# Mutating a nanobody against TehB

The target was the tellurium resistance protein TehB from Sulfurovum sp.

Target sequence: MAIEDKERWNTKYQNKQTPNLPTEIVKEYASFSSGKVALDVACGLGRHSKYLAKQGFKVDALDISSVAISKLQNIENITAIEVDFDTYTLQKEKYDLIVCTYYLERKIFSQMIDALKPNGILIMETFIQHAINEREPSNPLFMLHSGELESFFKKRCEILHIKEWIDSDYQGFKTMKTSMVARKKRE

Starting nanobody, numbered sequentially: QVQLQESGGGLVQAGGSLRLSCAASGTTVSDNPMGWYRQAPGKERELVAGIPSDDFTTYADSVKSRFTISRDNAKNTVYLQMNSLKPEDTAVYYCAAGRSPGSRDLYWGQGTQVTVSS

Modelled complex:
Amino acid sequence: MAIEDKERWNTKYQNKQTPNLPTEIVKEYASFSSGKVALDVACGLGRHSKYLAKQGFKVDALDISSVAISKLQNIENITAIEVDFDTYTLQKEKYDLIVCTYYLERKIFSQMIDALKPNGILIMETFIQHAINEREPSNPLFMLHSGELESFFKKRCEILHIKEWIDSDYQGFKTMKTSMVARKKRE
Amino acid sequence: QVQLQESGGGLVQAGGSLRLSCAASGTTVSDNPMGWYRQAPGKERELVAGIPSDDFTTYADSVKSRFTISRDNAKNTVYLQMNSLKPEDTAVYYCAAGRSPGSRDLYWGQGTQVTVSS
């Protein structure tokens, strides 16, 4: 999440061109968390942070966009912080639940596992590269690929849910998506 | 400064094999996404094989099962083994290295020509 990403996302959030409802996977699996301390990675305008707060979670909501973070100030049970994940390090063993949706940064995958408490829950959902995708990726090498989440996370987590399916992006273009729920293994 | 030096291209008959090499300096192939792209005359450059992360490889459908990407971390080198070559594989092949995940910037090699004759 670089400085160029900050300016791009600030523009999108000013124009309200992002989804505002929690994803079904978060609604379905948030109750699998045994505790109520949560992290919303790349939270945007806070659709998941707000949902989780209503479910009784204390939520750290992290995003590079100052616009998004300013819109999350002064909300009970949400601590919104502008961060750049290129330089920011997640606190270890802090969270019972981590949500990371429609944001891909491979170098934080291990950090998210480290930031979970033992038996903590990670929920992810995002796009994957596939021939059916209607939009051409600008950097296909950097797209998430079929099977990649499971391959990485099964080393340190128990995979509770993994799915790949055809859907639409928020602008209506056909795209392949994936979702995963993982539980951090003990030691 | 990052430099990527491809080698191993050339002329080969259909059904033949070639192995491309990409020697990297100024970056570490084990720490960064690595890929092979190709560009045929009049076409856009396309990813044919990649290592987006240490334990994962990906391939374009048109080359799947025929091409294999691999790396040798000790030599800081990435390879593309190309088997059962077809005339439609004729292109300039480029090595690419990602600067970081999510970056739009790629480092590119100069390219090496692969020509597959019928």

All structures and changes in binding were computed, not measured.

## T58I

The first candidate replaced Thr58 in the binder's CDR2, whose contacts were unknown because the starting nanobody could not be placed reliably. With T58I, the binder was predicted to bind more tightly, and it became the template, the best design so far. Ile58 lay against target Pro140 and His145, whose rings probably suited a larger, nonpolar neighbor.

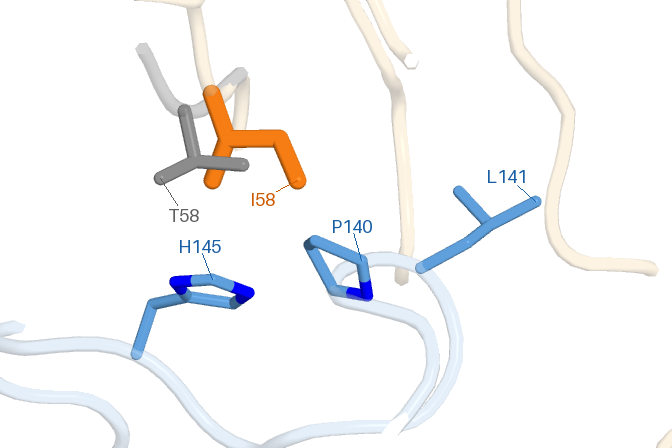
T58I, with the old side chain gray, the new orange, and target Pro140, Leu141 and His145 blue. Each close-up shows one of several predicted models, with close polar atoms joined by dashes; a bond that most other predictions lack is treated as absent in the text.

## R104G

Arg104 in CDR3 rested on target Phe142. The computed outcome for R104G was a wash, and the template stayed. Gly104 made a backbone hydrogen bond to target Asn139, while binder Pro101 moved from target Lys107 to Phe142, perhaps compensating for the missing side chain.

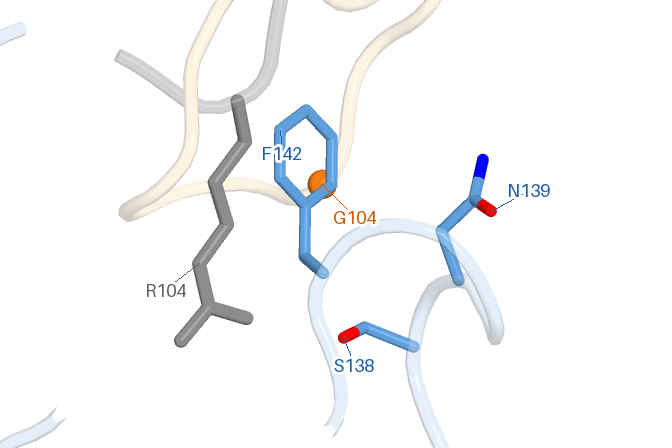
R104G beside target Ser138, Asn139 and Phe142.

## P33A+F56L

Pro33 in CDR1 touched target Leu141, and Phe56 in CDR2 covered target His145, Gly147 and Glu148. When P33A+F56L was introduced, predicted binding weakened. In a shifted pose, Ala33 reached Leu141 and Phe142, but Leu56 kept only Glu148, which lost its hydrogen bond to binder Ser53. Losing the broad aromatic face may have mattered, although neither mutation was tested alone.

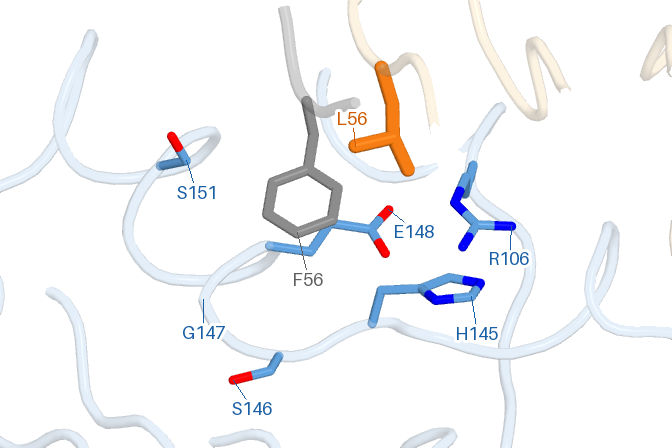
F56L beside target His145, Gly147 and Glu148.

## P52V+S53G

In CDR2, Pro52 touched target Leu141, while Ser53 met target Arg106 and hydrogen-bonded to Glu148. For the binder carrying P52V+S53G, modelled association was favored over the template, and both mutations were kept. Val52 now packed against Arg106, which Gly53 only grazed. Framework Leu47 gained contact with Leu141, and the new packing possibly outweighed a lost salt bridge between binder Asp55 and target Lys155.

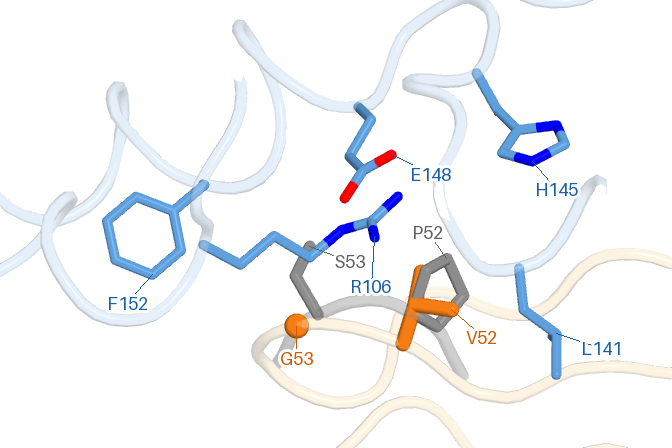
P52V+S53G beside target Arg106, Leu141 and Glu148.

## D31W+D105E

Asp31 in CDR1 had no steady partner, and Asp105 in CDR3 only brushed target Phe142. Predicted binding by the D31W+D105E variant surpassed that of the template, which it replaced. Trp31 settled on target Phe152, whereas binder Glu105 remained marginal. The aromatic contact seemed the likelier cause, though the mutations were not separated.

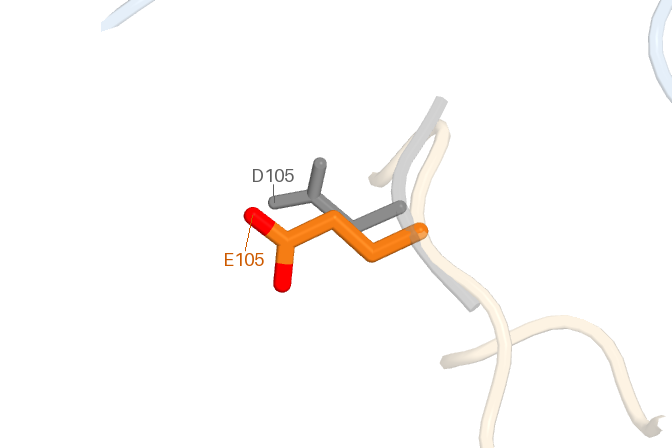
D105E, with no target residue near enough to draw.

## L106V

Leu106 in CDR3 spanned target Asn139 and Phe142. With L106V, the binder was predicted to bind less tightly, so leucine stayed. Val106 retained only Phe142, and binder Leu47 parted from target Leu141. In this pose, the shorter side chain apparently lacked reach.

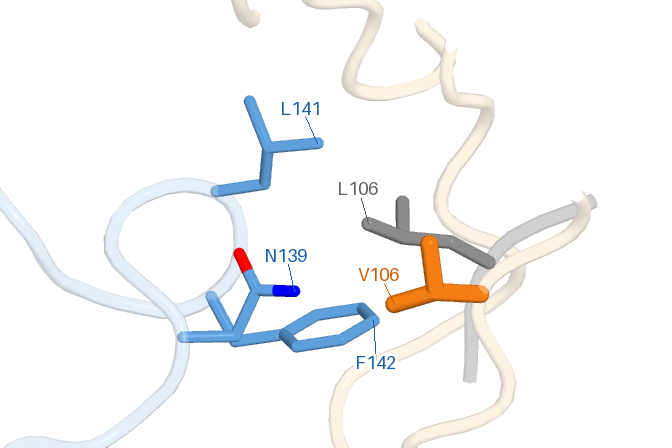
L106V beside target Asn139, Leu141 and Phe142.

## W31N+M34W+V52W+P101N

In CDR1, Trp31 lay on target Phe152 and Met34 grazed Leu141. Val52 in CDR2 met target Arg106, and Pro101 in CDR3 met Asp86 and Lys107. The computed outcome for W31N+M34W+V52W+P101N was a large loss. No reliable pose emerged, so lost packing could not be distinguished from crowding by the new tryptophans.

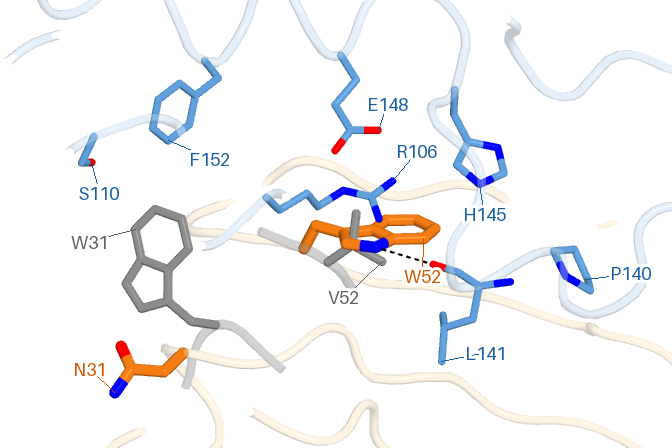
V52W+W31N with target Arg106, Leu141 and Phe152.

## D54Y+F56Y

In CDR2, Asp54 touched target Phe152 and formed a salt bridge with Lys155, while Phe56 covered target His145, Gly147, Glu148 and Ser151. When D54Y+F56Y was introduced, predicted binding weakened sharply. Tyr54 kept Phe152 without the salt bridge, and Tyr56 held only His145 and Glu148. The missing charge, a poorly accommodated hydroxyl or both could have been responsible.

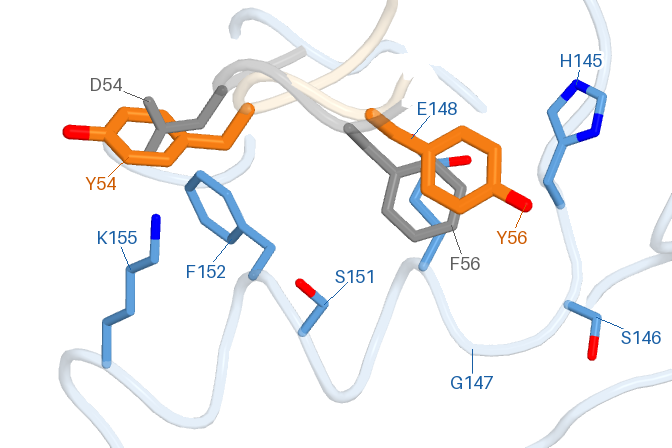
D54Y+F56Y beside target His145, Glu148, Phe152 and Lys155.

## T28I+P101S+G102R+L106V

Thr28 in CDR1 had no lasting contact. In CDR3, Pro101 touched target Asp86 and Lys107, Gly102 made a backbone hydrogen bond to Asp86, and Leu106 met target Asn139 and Phe142. For the binder carrying T28I+P101S+G102R+L106V, modelled association was favored over the template, and all four mutations were carried forward.

Ile28 remained free, Ser101 grazed Phe142, Val106 packed against it, and Arg102 approached the like-charged target Arg8. These contacts hardly explained the gain. However, the pose shifted, bringing binder Trp31 onto target Arg106 and Lys107, and binder Pro33 onto Arg106. That packing may have offset both the shorter Val106 and the departure of binder Asp54 from target Phe152 and Lys155.

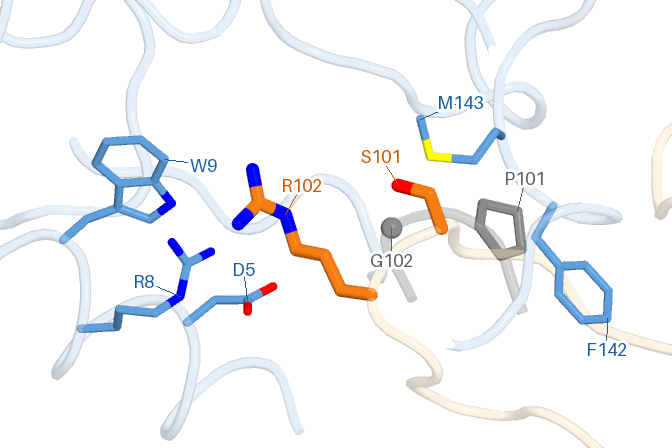
G102R+P101S near target Arg8 and Phe142, with the old binder laid onto the new pose.

## A97L

Ala97 in CDR3 lightly touched target Phe142. Predicted binding by the A97L variant trailed far behind that of the template. Leu97 found no steady partner, and the pose moved. Binder Asp54 regained its salt bridge, but Trp31 and Pro33 left target Arg106, suggesting that the added bulk disturbed the seating of the loops.

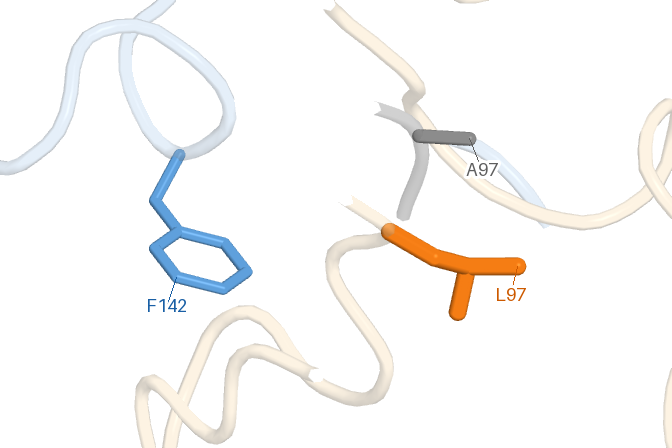
A97L beside target Phe142.

## F56D+R102S

Phe56 in CDR2 covered the target patch from His145 to Ser151, and Arg102 in CDR3 sat near target Arg8. With F56D+R102S, the binder was predicted to bind far less tightly. It could not be placed with confidence. Exchanging a ring for a carboxylate beside target Glu148 plausibly cost more than any relief of repulsion at Arg8 returned.

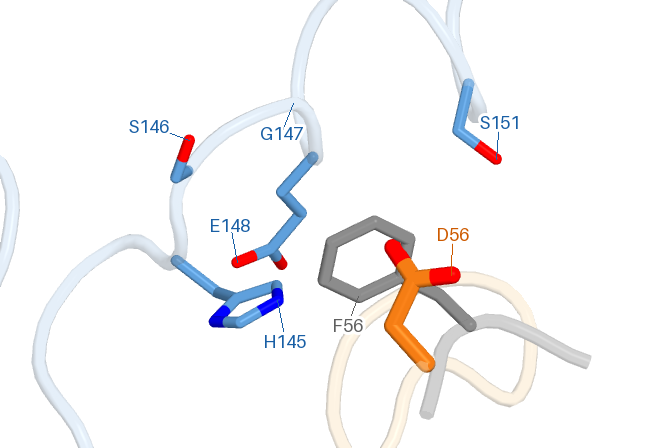
F56D with target His145, Glu148 and Ser151.

## R104Y

Arg104 in CDR3 now touched target Met1 and formed a salt bridge with Asp86. Against the template, the computed outcome for R104Y was a wash, and arginine stayed. Tyr104 made no lasting contact, but binder Ser101 gained a hydrogen bond to target Glu105, possibly balancing the loss.

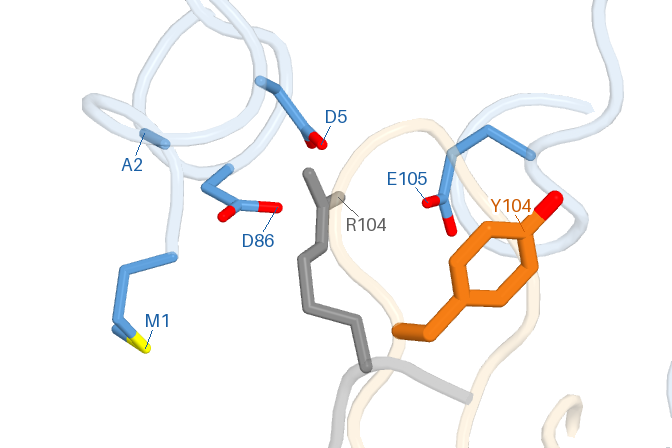
R104Y near target Met1, Asp86 and Glu105.

## S101T

Ser101 in CDR3 skimmed target Phe142. When S101T was introduced, predicted binding stayed about the same, leaving the template unchanged. Thr101 only brushed target Asp86 and Glu105. Binder Arg102 gained a salt bridge to Asp86 as binder Arg99 lost one to Glu105, perhaps an even exchange.

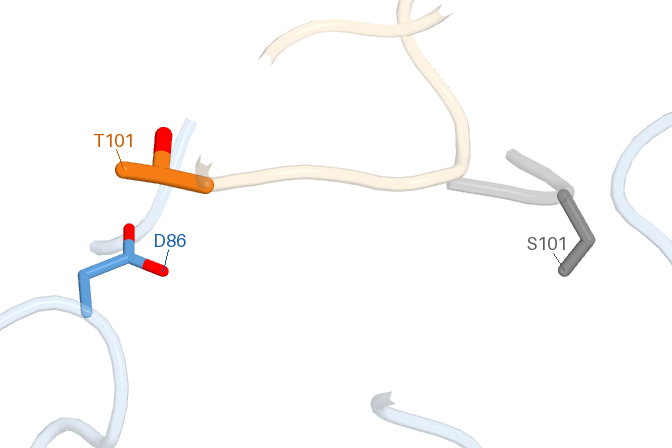
S101T near target Asp86, with the old binder laid onto the new pose.

## F56Y+R99K

Phe56 in CDR2 lay across target His145, Gly147, Glu148 and Ser151, while Arg99 in CDR3 bridged target Asp86 and Glu105. For the binder carrying F56Y+R99K, modelled association was strongly disfavored relative to the template. In an altered pose, Tyr56 kept only Glu148, and Lys99 merely grazed target Met1. Lysine may have been unable to span two carboxylates as arginine had, but the tyrosine could equally have contributed.

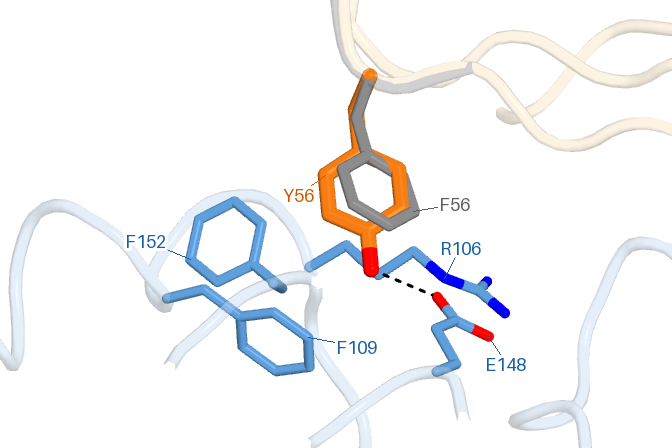
F56Y near target Arg106, Glu148 and Phe152, with the old binder laid onto the new pose.

## G35R+R104I

Gly35 in CDR1 just reached target Leu141, and Arg104 in CDR3 engaged target Met1 and Asp86. Predicted binding by the G35R+R104I variant fell far short of the template's, and no dependable pose remained. Because position 104 had tolerated other residues, suspicion fell on placing a large, charged side chain beside the nonpolar Leu141.

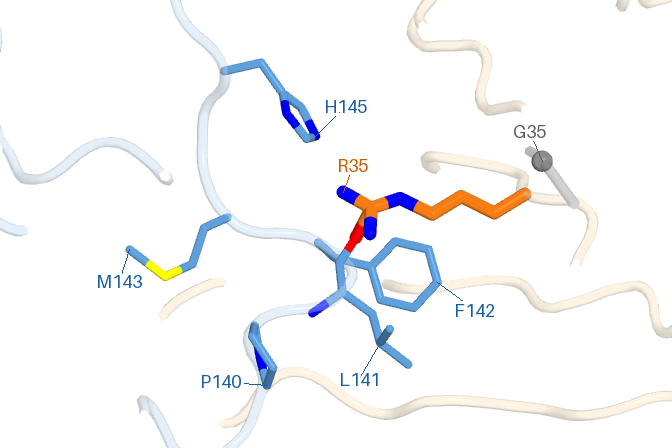
G35R with target Pro140, Leu141 and Phe142.

## G50L+F56R+G98N+V106A

In CDR2, Gly50 grazed target Leu141 and Phe56 covered the patch around Gly147. In CDR3, Gly98 brushed target Phe142 and Val106 rested on it. With G50L+F56R+G98N+V106A, the binder was predicted to bind far less tightly. Without a reliable pose, crowding at the former glycines and loss of nonpolar packing remained conjectures.

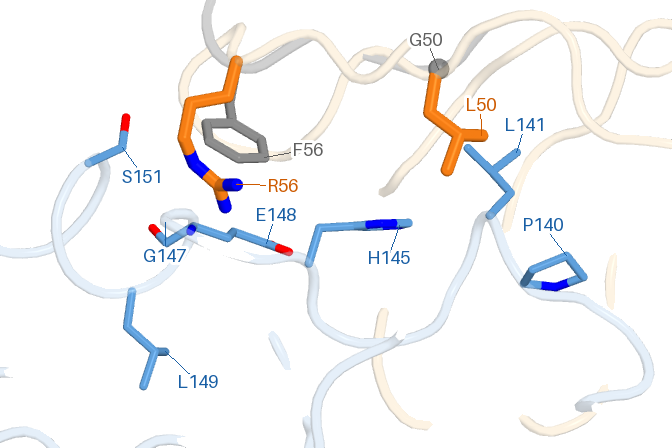
F56R+G50L near target Leu141, His145 and Glu148, with the variant laid onto the earlier design's pose.

## The final design and what the predictions favored

The best design carried T28I+D31W+P52V+S53G+T58I+P101S+G102R+D105E+L106V. It had a confidently modelled interface and was predicted to bind far better than the starting nanobody.

Final sequence: QVQLQESGGGLVQAGGSLRLSCAASGTIVSWNPMGWYRQAPGKERELVAGIVGDDFTIYADSVKSRFTISRDNAKNTVYLQMNSLKPEDTAVYYCAAGRSSRSREVYWGQGTQVTVSS

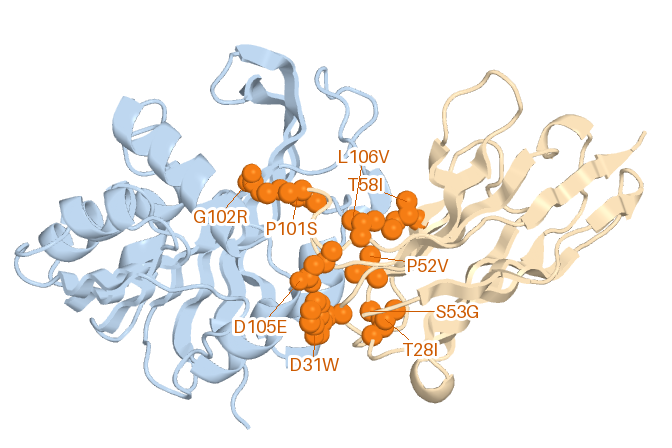
The final complex, with the target pale blue, the binder pale orange and side chains differing from the start as orange spheres.

The predictions favored nonpolar and aromatic cover for target Pro140, Leu141 and Phe142, supplied by binder Pro33, Tyr37, Leu47 and Val106, with Tyr37 also hydrogen-bonding to the Leu141 backbone. Beside target His145 they preferred isoleucine to threonine at binder position 58, the only gain traced to a single mutation. Binder Trp31 and Val52 offered nonpolar surfaces to target Arg106, and binder Phe56 covered the patch around Gly147. Salt bridges joined binder Arg99 to target Asp86 and Glu105, and binder Asp55 to target Lys155.

The predictions also favored keeping phenylalanine at binder position 56, arginine at 99 and acidic residues at 54 and 55, and avoiding bulk at 35, 50, 97 and 98. Of these preferences, only that at 97 was tested in isolation. Positions 101 and 104 were more forgiving, accepting the single mutations tried with little change in predicted binding.